The target is a 2Fe-2S iron-sulfur cluster-binding protein from Alteromonas. Its site combines a helical stretch, strand residues and neighbouring loops, and the binder is a nanobody.

Target sequence: MSHTIRITLDEVRKKPQVILKTMEDKRSAPESHCRGGHCGVCKCTLKAGKVRYLREPLAFLDDHEFLPCVSIPDTETVEIELEAG

Starting nanobody: QVQLVESGGGSAQPGGSLRLSCAVSGSLSDIISMGWFRQAPGKQRELVARILSVGDTPNYADSVKGRFTISRDNGWNTVYLQSNSLKPEDSAVYYCNVFLYNLEEEELQDYWGQGTQVTVSS

Predicted structure:
């Protein structure tokens, strides 16, 4: 069963960090390896909203995929699809 | 380093208008958002209006939609809040806010002005 996590720009403003860290704080993060945007292990599906990259993503990404390890919200909210463990 | 200076606050009658301005100076390398928050005595600071740098689309708190308009100059050196149809509930200290990514420091940075008082008589 999959579910959606919501992350807001205000959450990131109040505790400045990338989306991956915020997902980890919510105990809802994907597996990560390099955490630097080049391996693609952390890639997730963006269901709503847009992200901004703080570092050039080097991993291959399909439409609607993003790398939470090097990004922050670029809309008021973002919605991320998570697979139930 | 970024500095924010608010102006344009003061007193108004119900139904009146005020135009708040925020002059922004310093290293503004990668602006994420600029906007206005407010805090009334005994309450938490709340978002009033914000412009995201991408898309230039403003977001407003429900309590001010249709009455307040946020805008900025082309260079992101000034952000404005046109506050119309003022109510006593709008009385608060209004704070300018800039959220940015400092490319040289590789840090997200959140800057606040000192605030400007808006008082709407009851």
């Amino acid at each position: 069963m999959s579910h959606t996590i919501r992350i807001t720009l205000d959450e990131v403003r109040k505790k400045p960090q990338v989306i991956l860290k915020t997902m980890e704080d919510k105990r809802s993060a994907p597996e990560s390896h390099c955490r630097g945007g080049h391996c693609g292990v952390c890639k997730c599906t963006l269901k709503a909203g847009k992200v901004r990259y703080l570092r050039e993503p080097l991993a291959f990404l399909d439409d609607h995929e993003f790398l939470p390890c090097v990004s922050i919200p670029d809309t008021e909210t973002v919605e991320i699809e998570l697979e139930a463990g | 380093q970024v500095q924010l200076v608010e102006s344009g606050g003061g007193s108004a009658q119900p139904g009146g208008s005020l135009r708040l301005s925020c002059a922004v100076s310093g290293s503004l390398s990668d602006i994420i958002s600029m906007g206005w928050f407010r805090q009334a005595p005994g309450k938490q600071r709340e978002l009033v209006a914000r412009i995201l740098s991408v898309g230039d689309t403003p977001n407003y708190a429900d309590s001010v939609k249709g009455r307040f308009t946020i805008s900025r100059d082309n260079g992101w050196n000034t952000v404005y809040l046109q506050s119309n149809s003022l109510k006593p509930e709008d009385s608060a200290v209004y704070y300018c806010n800039v959220f940015l990514y400092n490319l040289e420091e590789e840090e997200l940075q959140d800057y606040w002005g000192q605030g400007t008082q808006v008082t709407v008589s009851s």

All structures and effects on binding described here are computed predictions, not laboratory measurements. Numbering is sequential along each chain rather than by an antibody scheme, and residues belong to the nanobody unless marked as the target's. Each step is compared with the working design, the best so far.

## Step 1

Q: D30 forms a salt bridge with target R52, S33 grazes target L9, and L52 rests on target T75. What do D30N, S33T and L52N do?

A: The variant is far inferior by the score, with no reliable placement on the target. Losing a charge pair and a hydrophobic contact together may be responsible.

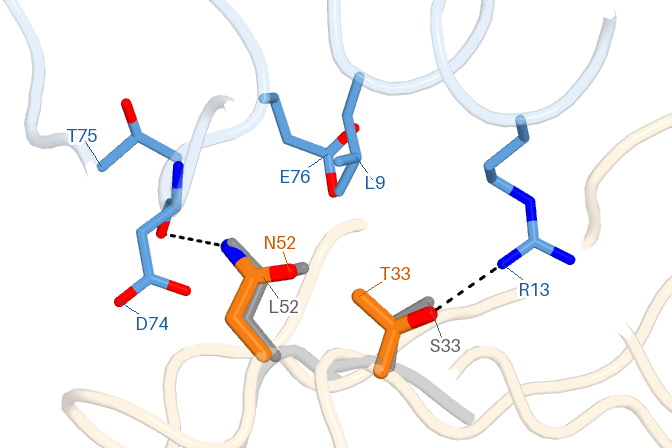
L52N and S33T near target L9 and T75, with old side chains gray, new ones orange and target residues blue. Dashes in these pictures mark polar contacts in a single prediction; the text follows the consensus of the predictions, so the two can differ.

## Step 2

Q: D30 pairs with target R52, and Y101 in CDR3 lies against target L54. How do D30S and Y101R fare?

A: By the score they are far inferior, and the binding mode is uncertain. Arginine may replace the aromatic ring poorly, though the lost acid could also matter.

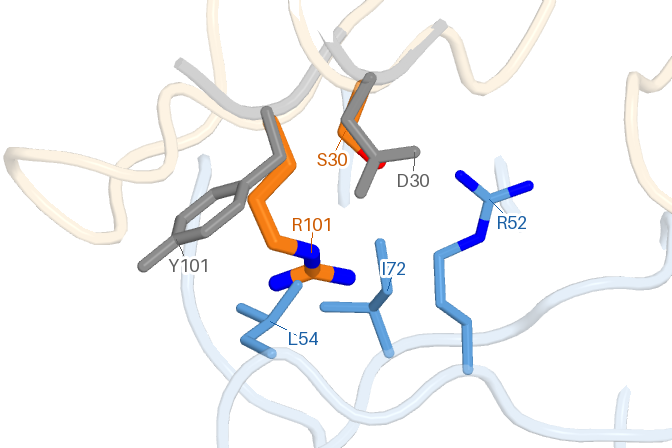
Y101R and D30S, superposed beside target R52, L54 and I72.

## Step 3

Q: D110 in CDR3 leans on target R13 and forms a salt bridge with it. What follows from D110W?

A: This change alone is far inferior by the score, leaving no dependable pose. A bulky, uncharged ring probably fits badly here.

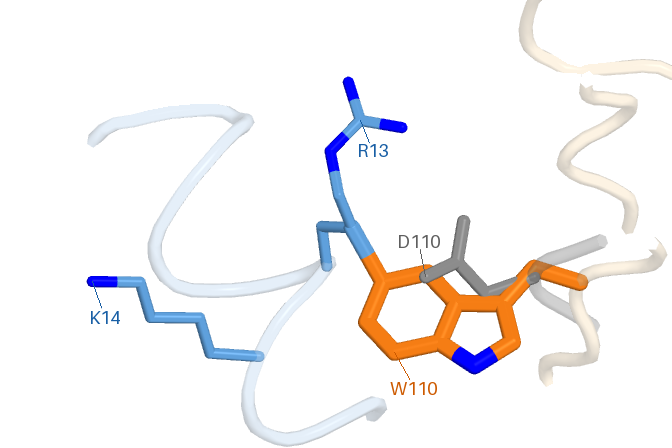
D110W beside target R13 and K14.

## Step 4

Q: R50 forms salt bridges with target D10 and E76, close to the like charge of target R13. F99 covers target L9, V12 and R13. What about R50H with F99Q?

A: The result is about level by the score, and the working design stays. The nanobody sits differently, with H50 making no steady contact and Q99 brushing target P16, so the tie says little about the original interface.

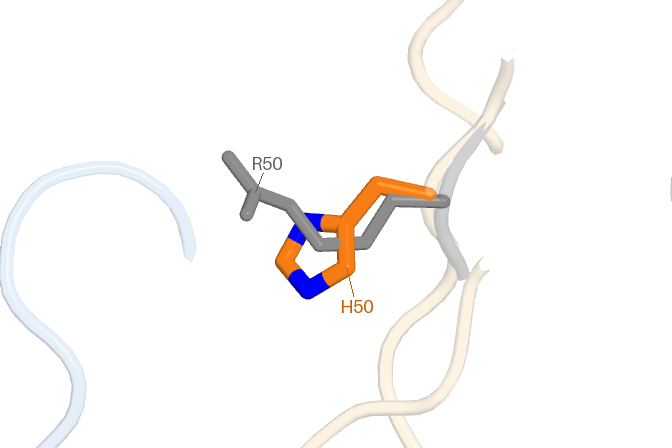
R50H in superposition, with no target residue near enough to draw.

## Step 5

Q: I32 touches target R52 and I72, N59 hydrogen-bonds to target E76, and D110 pairs with target R13. How do I32Q, N59R and D110L compare?

A: They are far inferior by the score, and no convincing complex emerges. Lost polar bonds or weaker hydrophobic packing could each contribute.

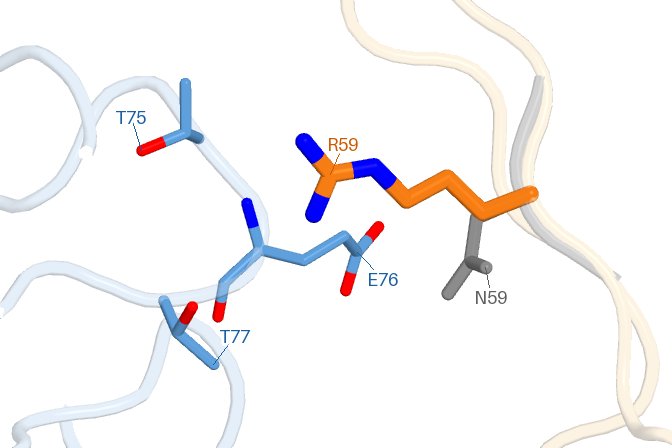
N59R, superposed near target T75, E76 and T77.

## Step 6

Q: V54 in CDR2 sits against target D74. What does V54L do?

A: It is superior by the score and enters the working design. Leucine touches target R52 as well as D74, and its longer reach may explain the gain, which comes even though D30 loses its salt bridge.

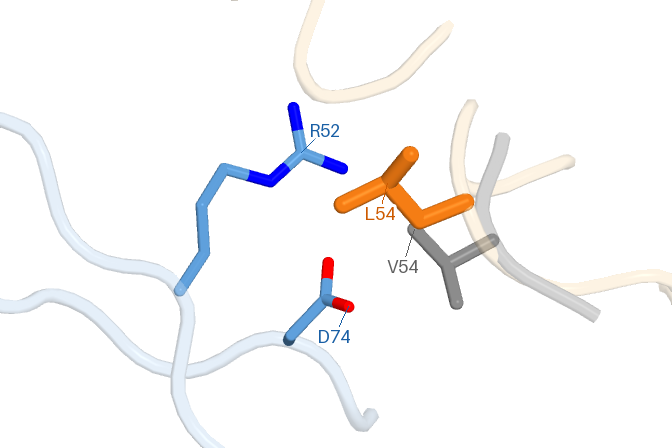
V54L beside target R52 and D74.

## Step 7

Q: L52 now contacts target L9, D74 and T75; L108 covers target P16, Q17, L54 and I72; D110 pairs with target R13. What comes of L52V, L108I and D110F?

A: The combination is far inferior by the score and cannot be placed reliably. The ring at 110 is a suspect, given step 3.

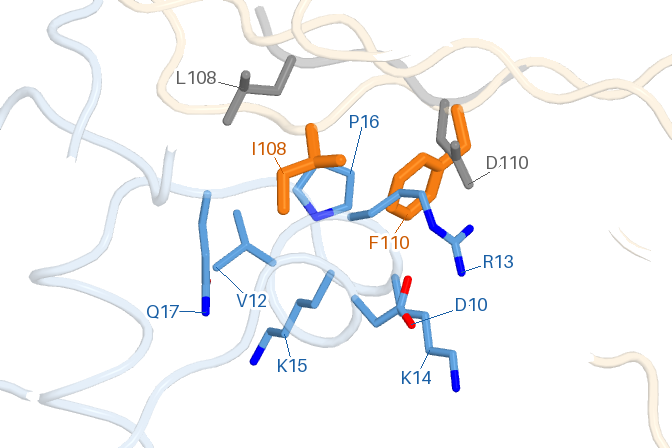
L108I and D110F, superposed near target R13, P16 and Q17.

## Step 8

Q: L52 meets target L9, D74 and T75, while the nanobody's L54 meets target R52 and D74. How do L52I and L54S fare?

A: Superior by the score, both are carried forward. I52 keeps the old contacts and adds target E76, and S54 hydrogen-bonds to target D74. Either the wider packing or the hydroxyl meeting a carboxylate could supply the gain.

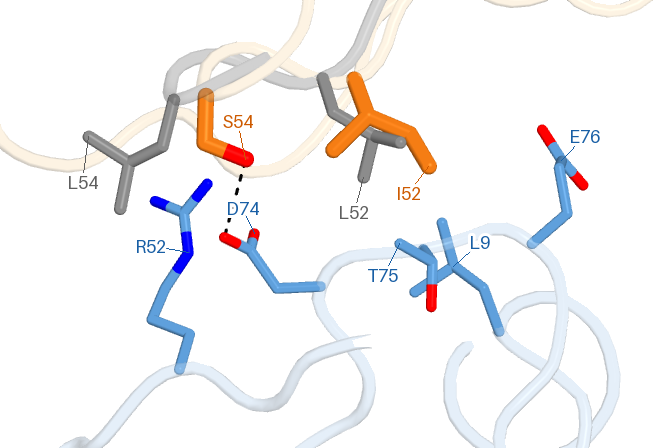
L52I and L54S among target L9, R52, D74, T75 and E76.

## Step 9

Q: M34 in CDR1 has no steady target contact, and S54 bonds to target D74. What happens with M34L and S54I?

A: The pair is far inferior by the score. I54 touches target D74 without the hydrogen bond, and L34 stays off the interface. Since leucine did well at 54, hydrophobicity alone is an unlikely cause; the lost bond, isoleucine's branching or an internal effect of M34L may matter.

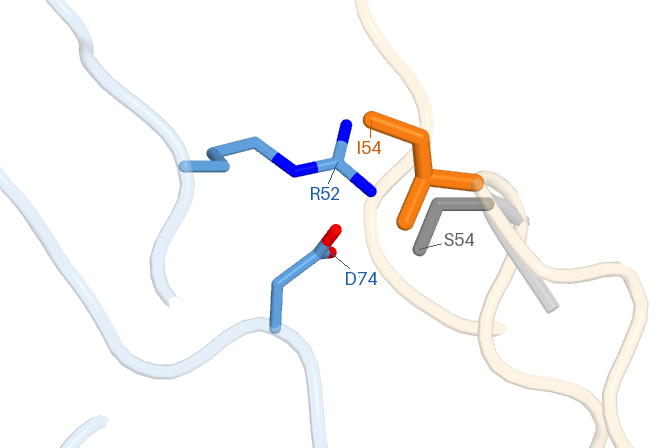
S54I beside target R52 and D74.

## Step 10

Q: S33 in CDR1 only grazes target L9. What does S33T do alone?

A: The score is essentially unchanged, and serine stays. Threonine rests more fully on target L9, but F99 loses that contact and N59 loses its bond to target E76, so the effects may cancel.

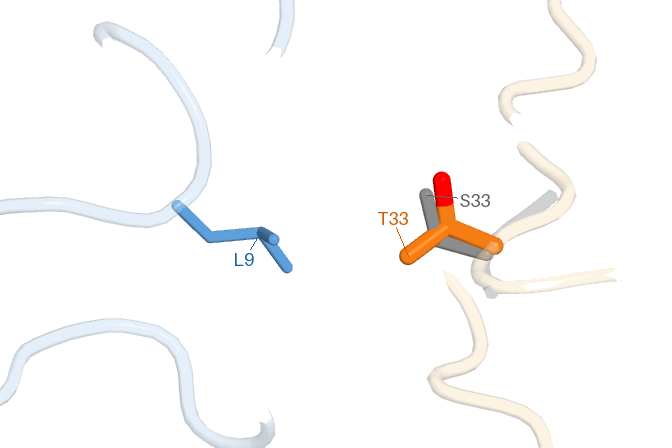
S33T next to target L9.

## Step 11

Q: I31 makes a backbone hydrogen bond to target R52, and L108 covers target P16, Q17, L54 and I72. How do I31L and L108D compare?

A: They prove far inferior by the score, with no trustworthy pose. A charge on that largely hydrophobic patch is the likelier problem.

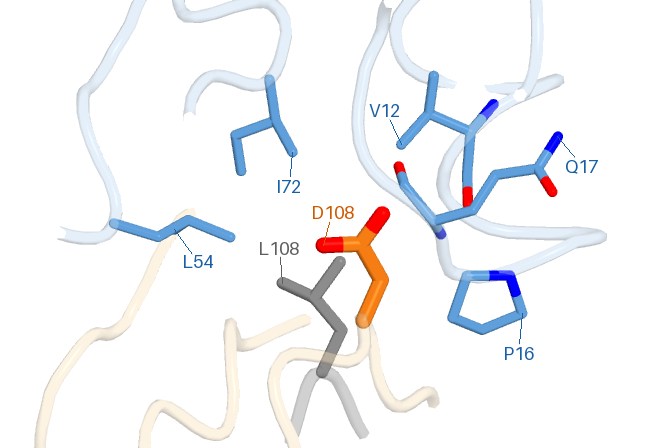
L108D, superposed near target P16, Q17, L54 and I72.

## Step 12

Q: F99 in CDR3 spans target L9, V12, R13 and P16. What follows from F99T?

A: By the score it is far inferior. The nanobody shifts and T99 finds no lasting contact, suggesting that threonine is too small to replace the ring.

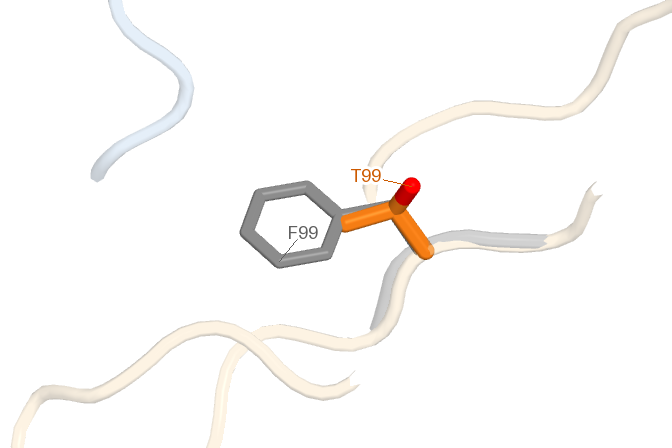
F99T in superposition, with no target residue within drawing range.

## Step 13

Q: L108 lies on the patch around target P16 and I72, and D110 pairs with target R13. What about L108D with D110N?

A: This variant is far inferior by the score, its position unresolved. Sharing L108D with step 11 points toward that charge, without isolating it.

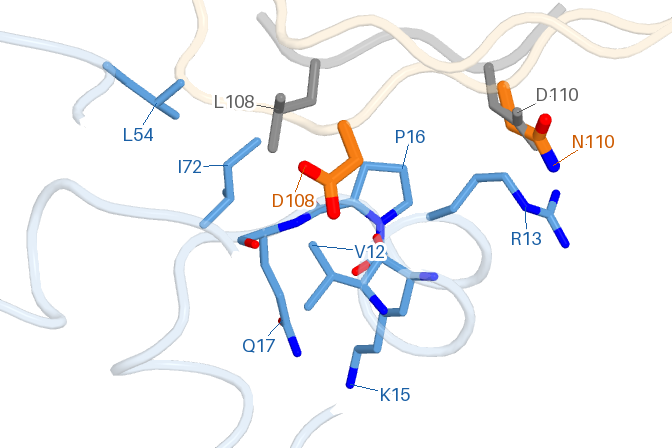
L108D and D110N, superposed near target R13, P16 and I72.

## Step 14

Q: R50 touches target L9 and pairs with target D10 and E76, N97 brushes target R13, and F99 covers the target helix. What do R50H, N97Q and F99V do?

A: Together they are far inferior by the score and yield no credible complex. Removing both the salt bridges and the ring probably leaves the helix poorly held.

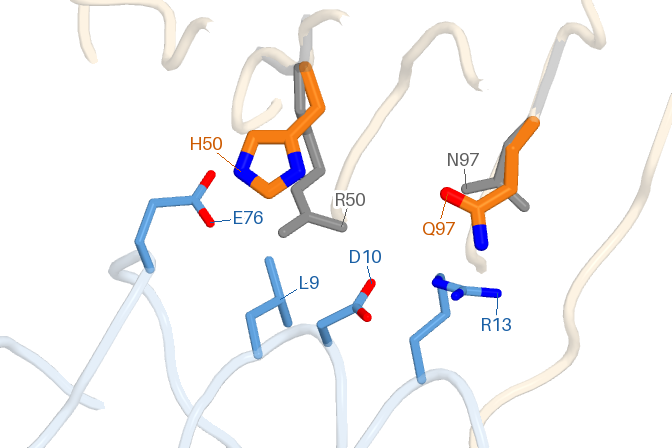
R50H and N97Q, superposed near target L9, D10, R13 and E76.

## Step 15

Q: I31 bonds through its backbone to target R52, L103 has no steady contact, and D110 pairs with target R13. How do I31L, L103I and D110N fare?

A: The trio is superior by the score and joins the working design. L31 keeps the backbone bond, I103 remains off the interface, and R50 gains packing against target D10. N110 hydrogen-bonds to both the side chain and backbone of target R13. An amide can donate as well as accept such bonds, a plausible but unisolated source of the gain.

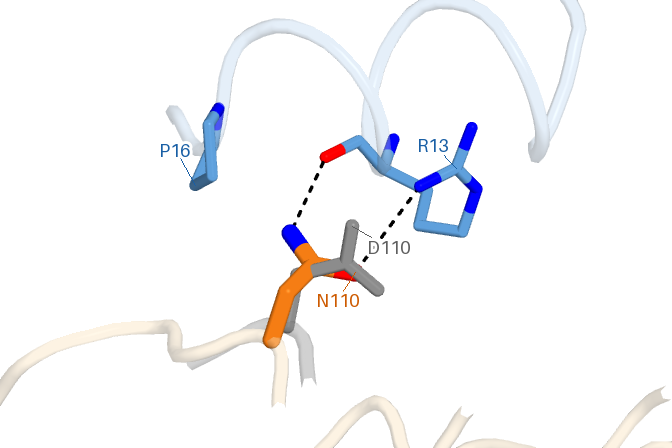
D110N beside target R13 and P16.

## Step 16

Q: D30 again pairs with target R52, L108 covers the patch around target P16, and N110 bonds to target R13. What comes of D30S, L108I and N110Y?

A: The outcome is far inferior by the score, without a dependable pose. As in steps 3 and 7, a ring at 110 may be to blame.

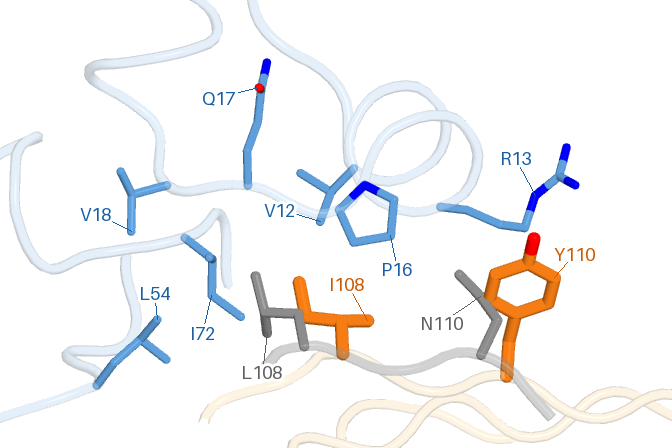
L108I and N110Y near target R13, P16, L54 and I72.

## Step 17

Q: I32 touches target R52 and I72, R50 pairs with target D10 and E76, and L108 covers target P16, Q17, L54 and I72. What about I32V, R50Y and L108M?

A: By the score, the set is far inferior. M108 keeps leucine's contacts and V32 trades target R52 for L9, but Y50 only skims target L9, R13 and E76. I52 loses its packing on target E76, and N59 and N110 lose hydrogen bonds. Removing the positive charge between the target's acids seems the main cost.

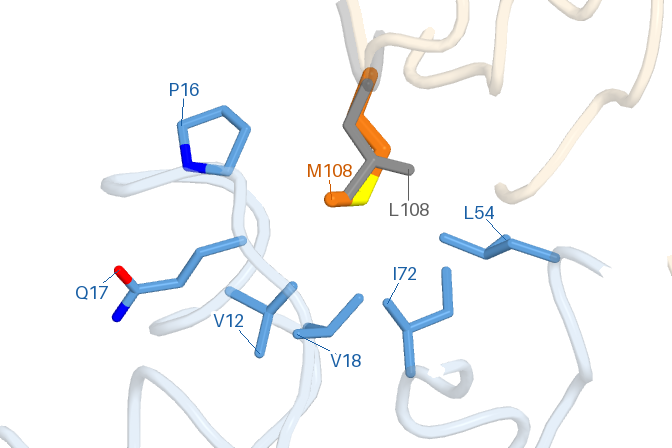
L108M among target P16, Q17, L54 and I72.

## Step 18

Q: D30 pairs with target R52, I32 touches target R52 and I72, and N110 bonds to target R13. How do D30Y, I32Q and N110E compare?

A: They are far inferior by the score. Q32 contacts target L9 and I72 and bonds to the backbone of target P73, while E110 forms a salt bridge with target R13. However, Y30 has no steady partner, and packing is lost between R50 and target D10 and between W112 and target R13. These losses may outweigh the new bonds.

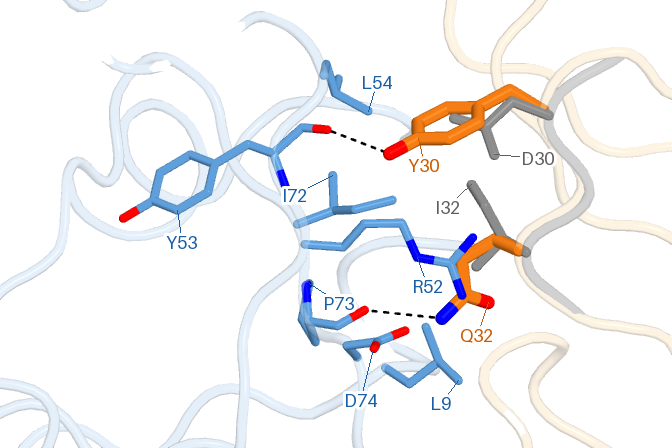
I32Q and D30Y near target L9, R52, I72 and P73.

## Step 19

Q: F99 lies across target L9, V12, R13 and P16. What does F99D do?

A: It is far inferior by the score. The pose changes and D99 holds no steady contact. Despite nearby target R13, this surface apparently suits a ring better than a small acid.

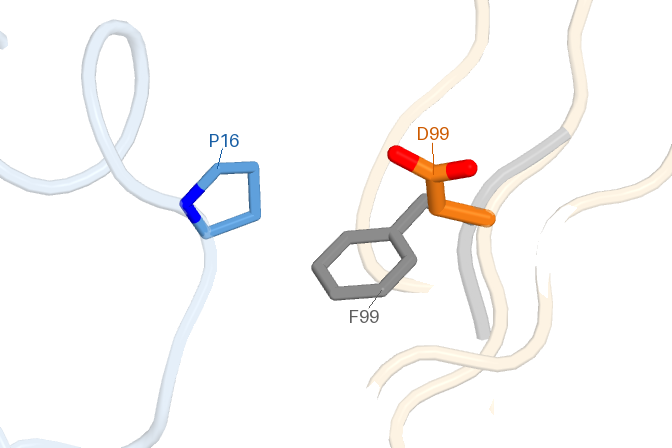
F99D in superposition, with target P16.

## What the predictions favor

The best design comes from step 15 and is far superior to the start by the score, with a confidently predicted interface. It carries I31L, L52I, V54S, L103I and D110N.

Final sequence: QVQLVESGGGSAQPGGSLRLSCAVSGSLSDLISMGWFRQAPGKQRELVARIISSGDTPNYADSVKGRFTISRDNGWNTVYLQSNSLKPEDSAVYYCNVFLYNIEEEELQNYWGQGTQVTVSS

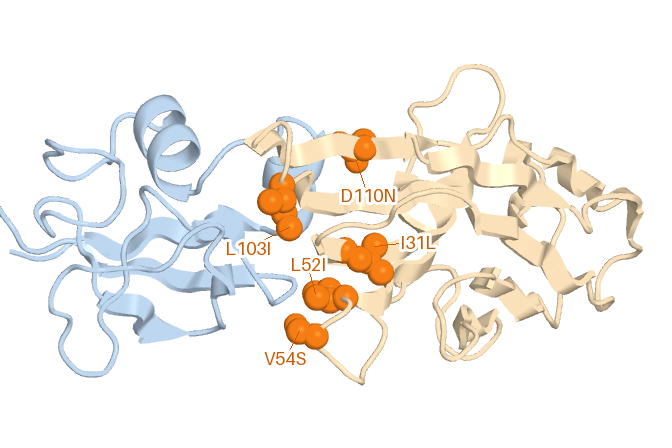
The final complex, with the target pale blue, the nanobody pale orange and side chains that differ from the start as orange spheres.

The predictions favor a hydrophobic centre: aromatic F99 over the target helix, and a nonpolar L108 on the patch around target P16 and I72. Target R13 is flanked by framework F37 and W112 and suits a small polar partner at 110, asparagine in the best design.

CDR2 serves the target's acids. Positive R50 pairs with target D10 and E76, S54 and N59 hydrogen-bond to target D74 and E76 respectively, and aliphatic I52 packs alongside. Target R52 meets acidic D30, polar S53, nonpolar I32 and the L31 backbone, while Y101 covers target L54.

The clearest changes to avoid, each tested alone, are threonine or aspartate at 99 and tryptophan at 110. Less certainly, because they come only in combinations, the predictions also disfavor other bulky residues at 110, aspartate at 108, and replacing D30, I32 or R50.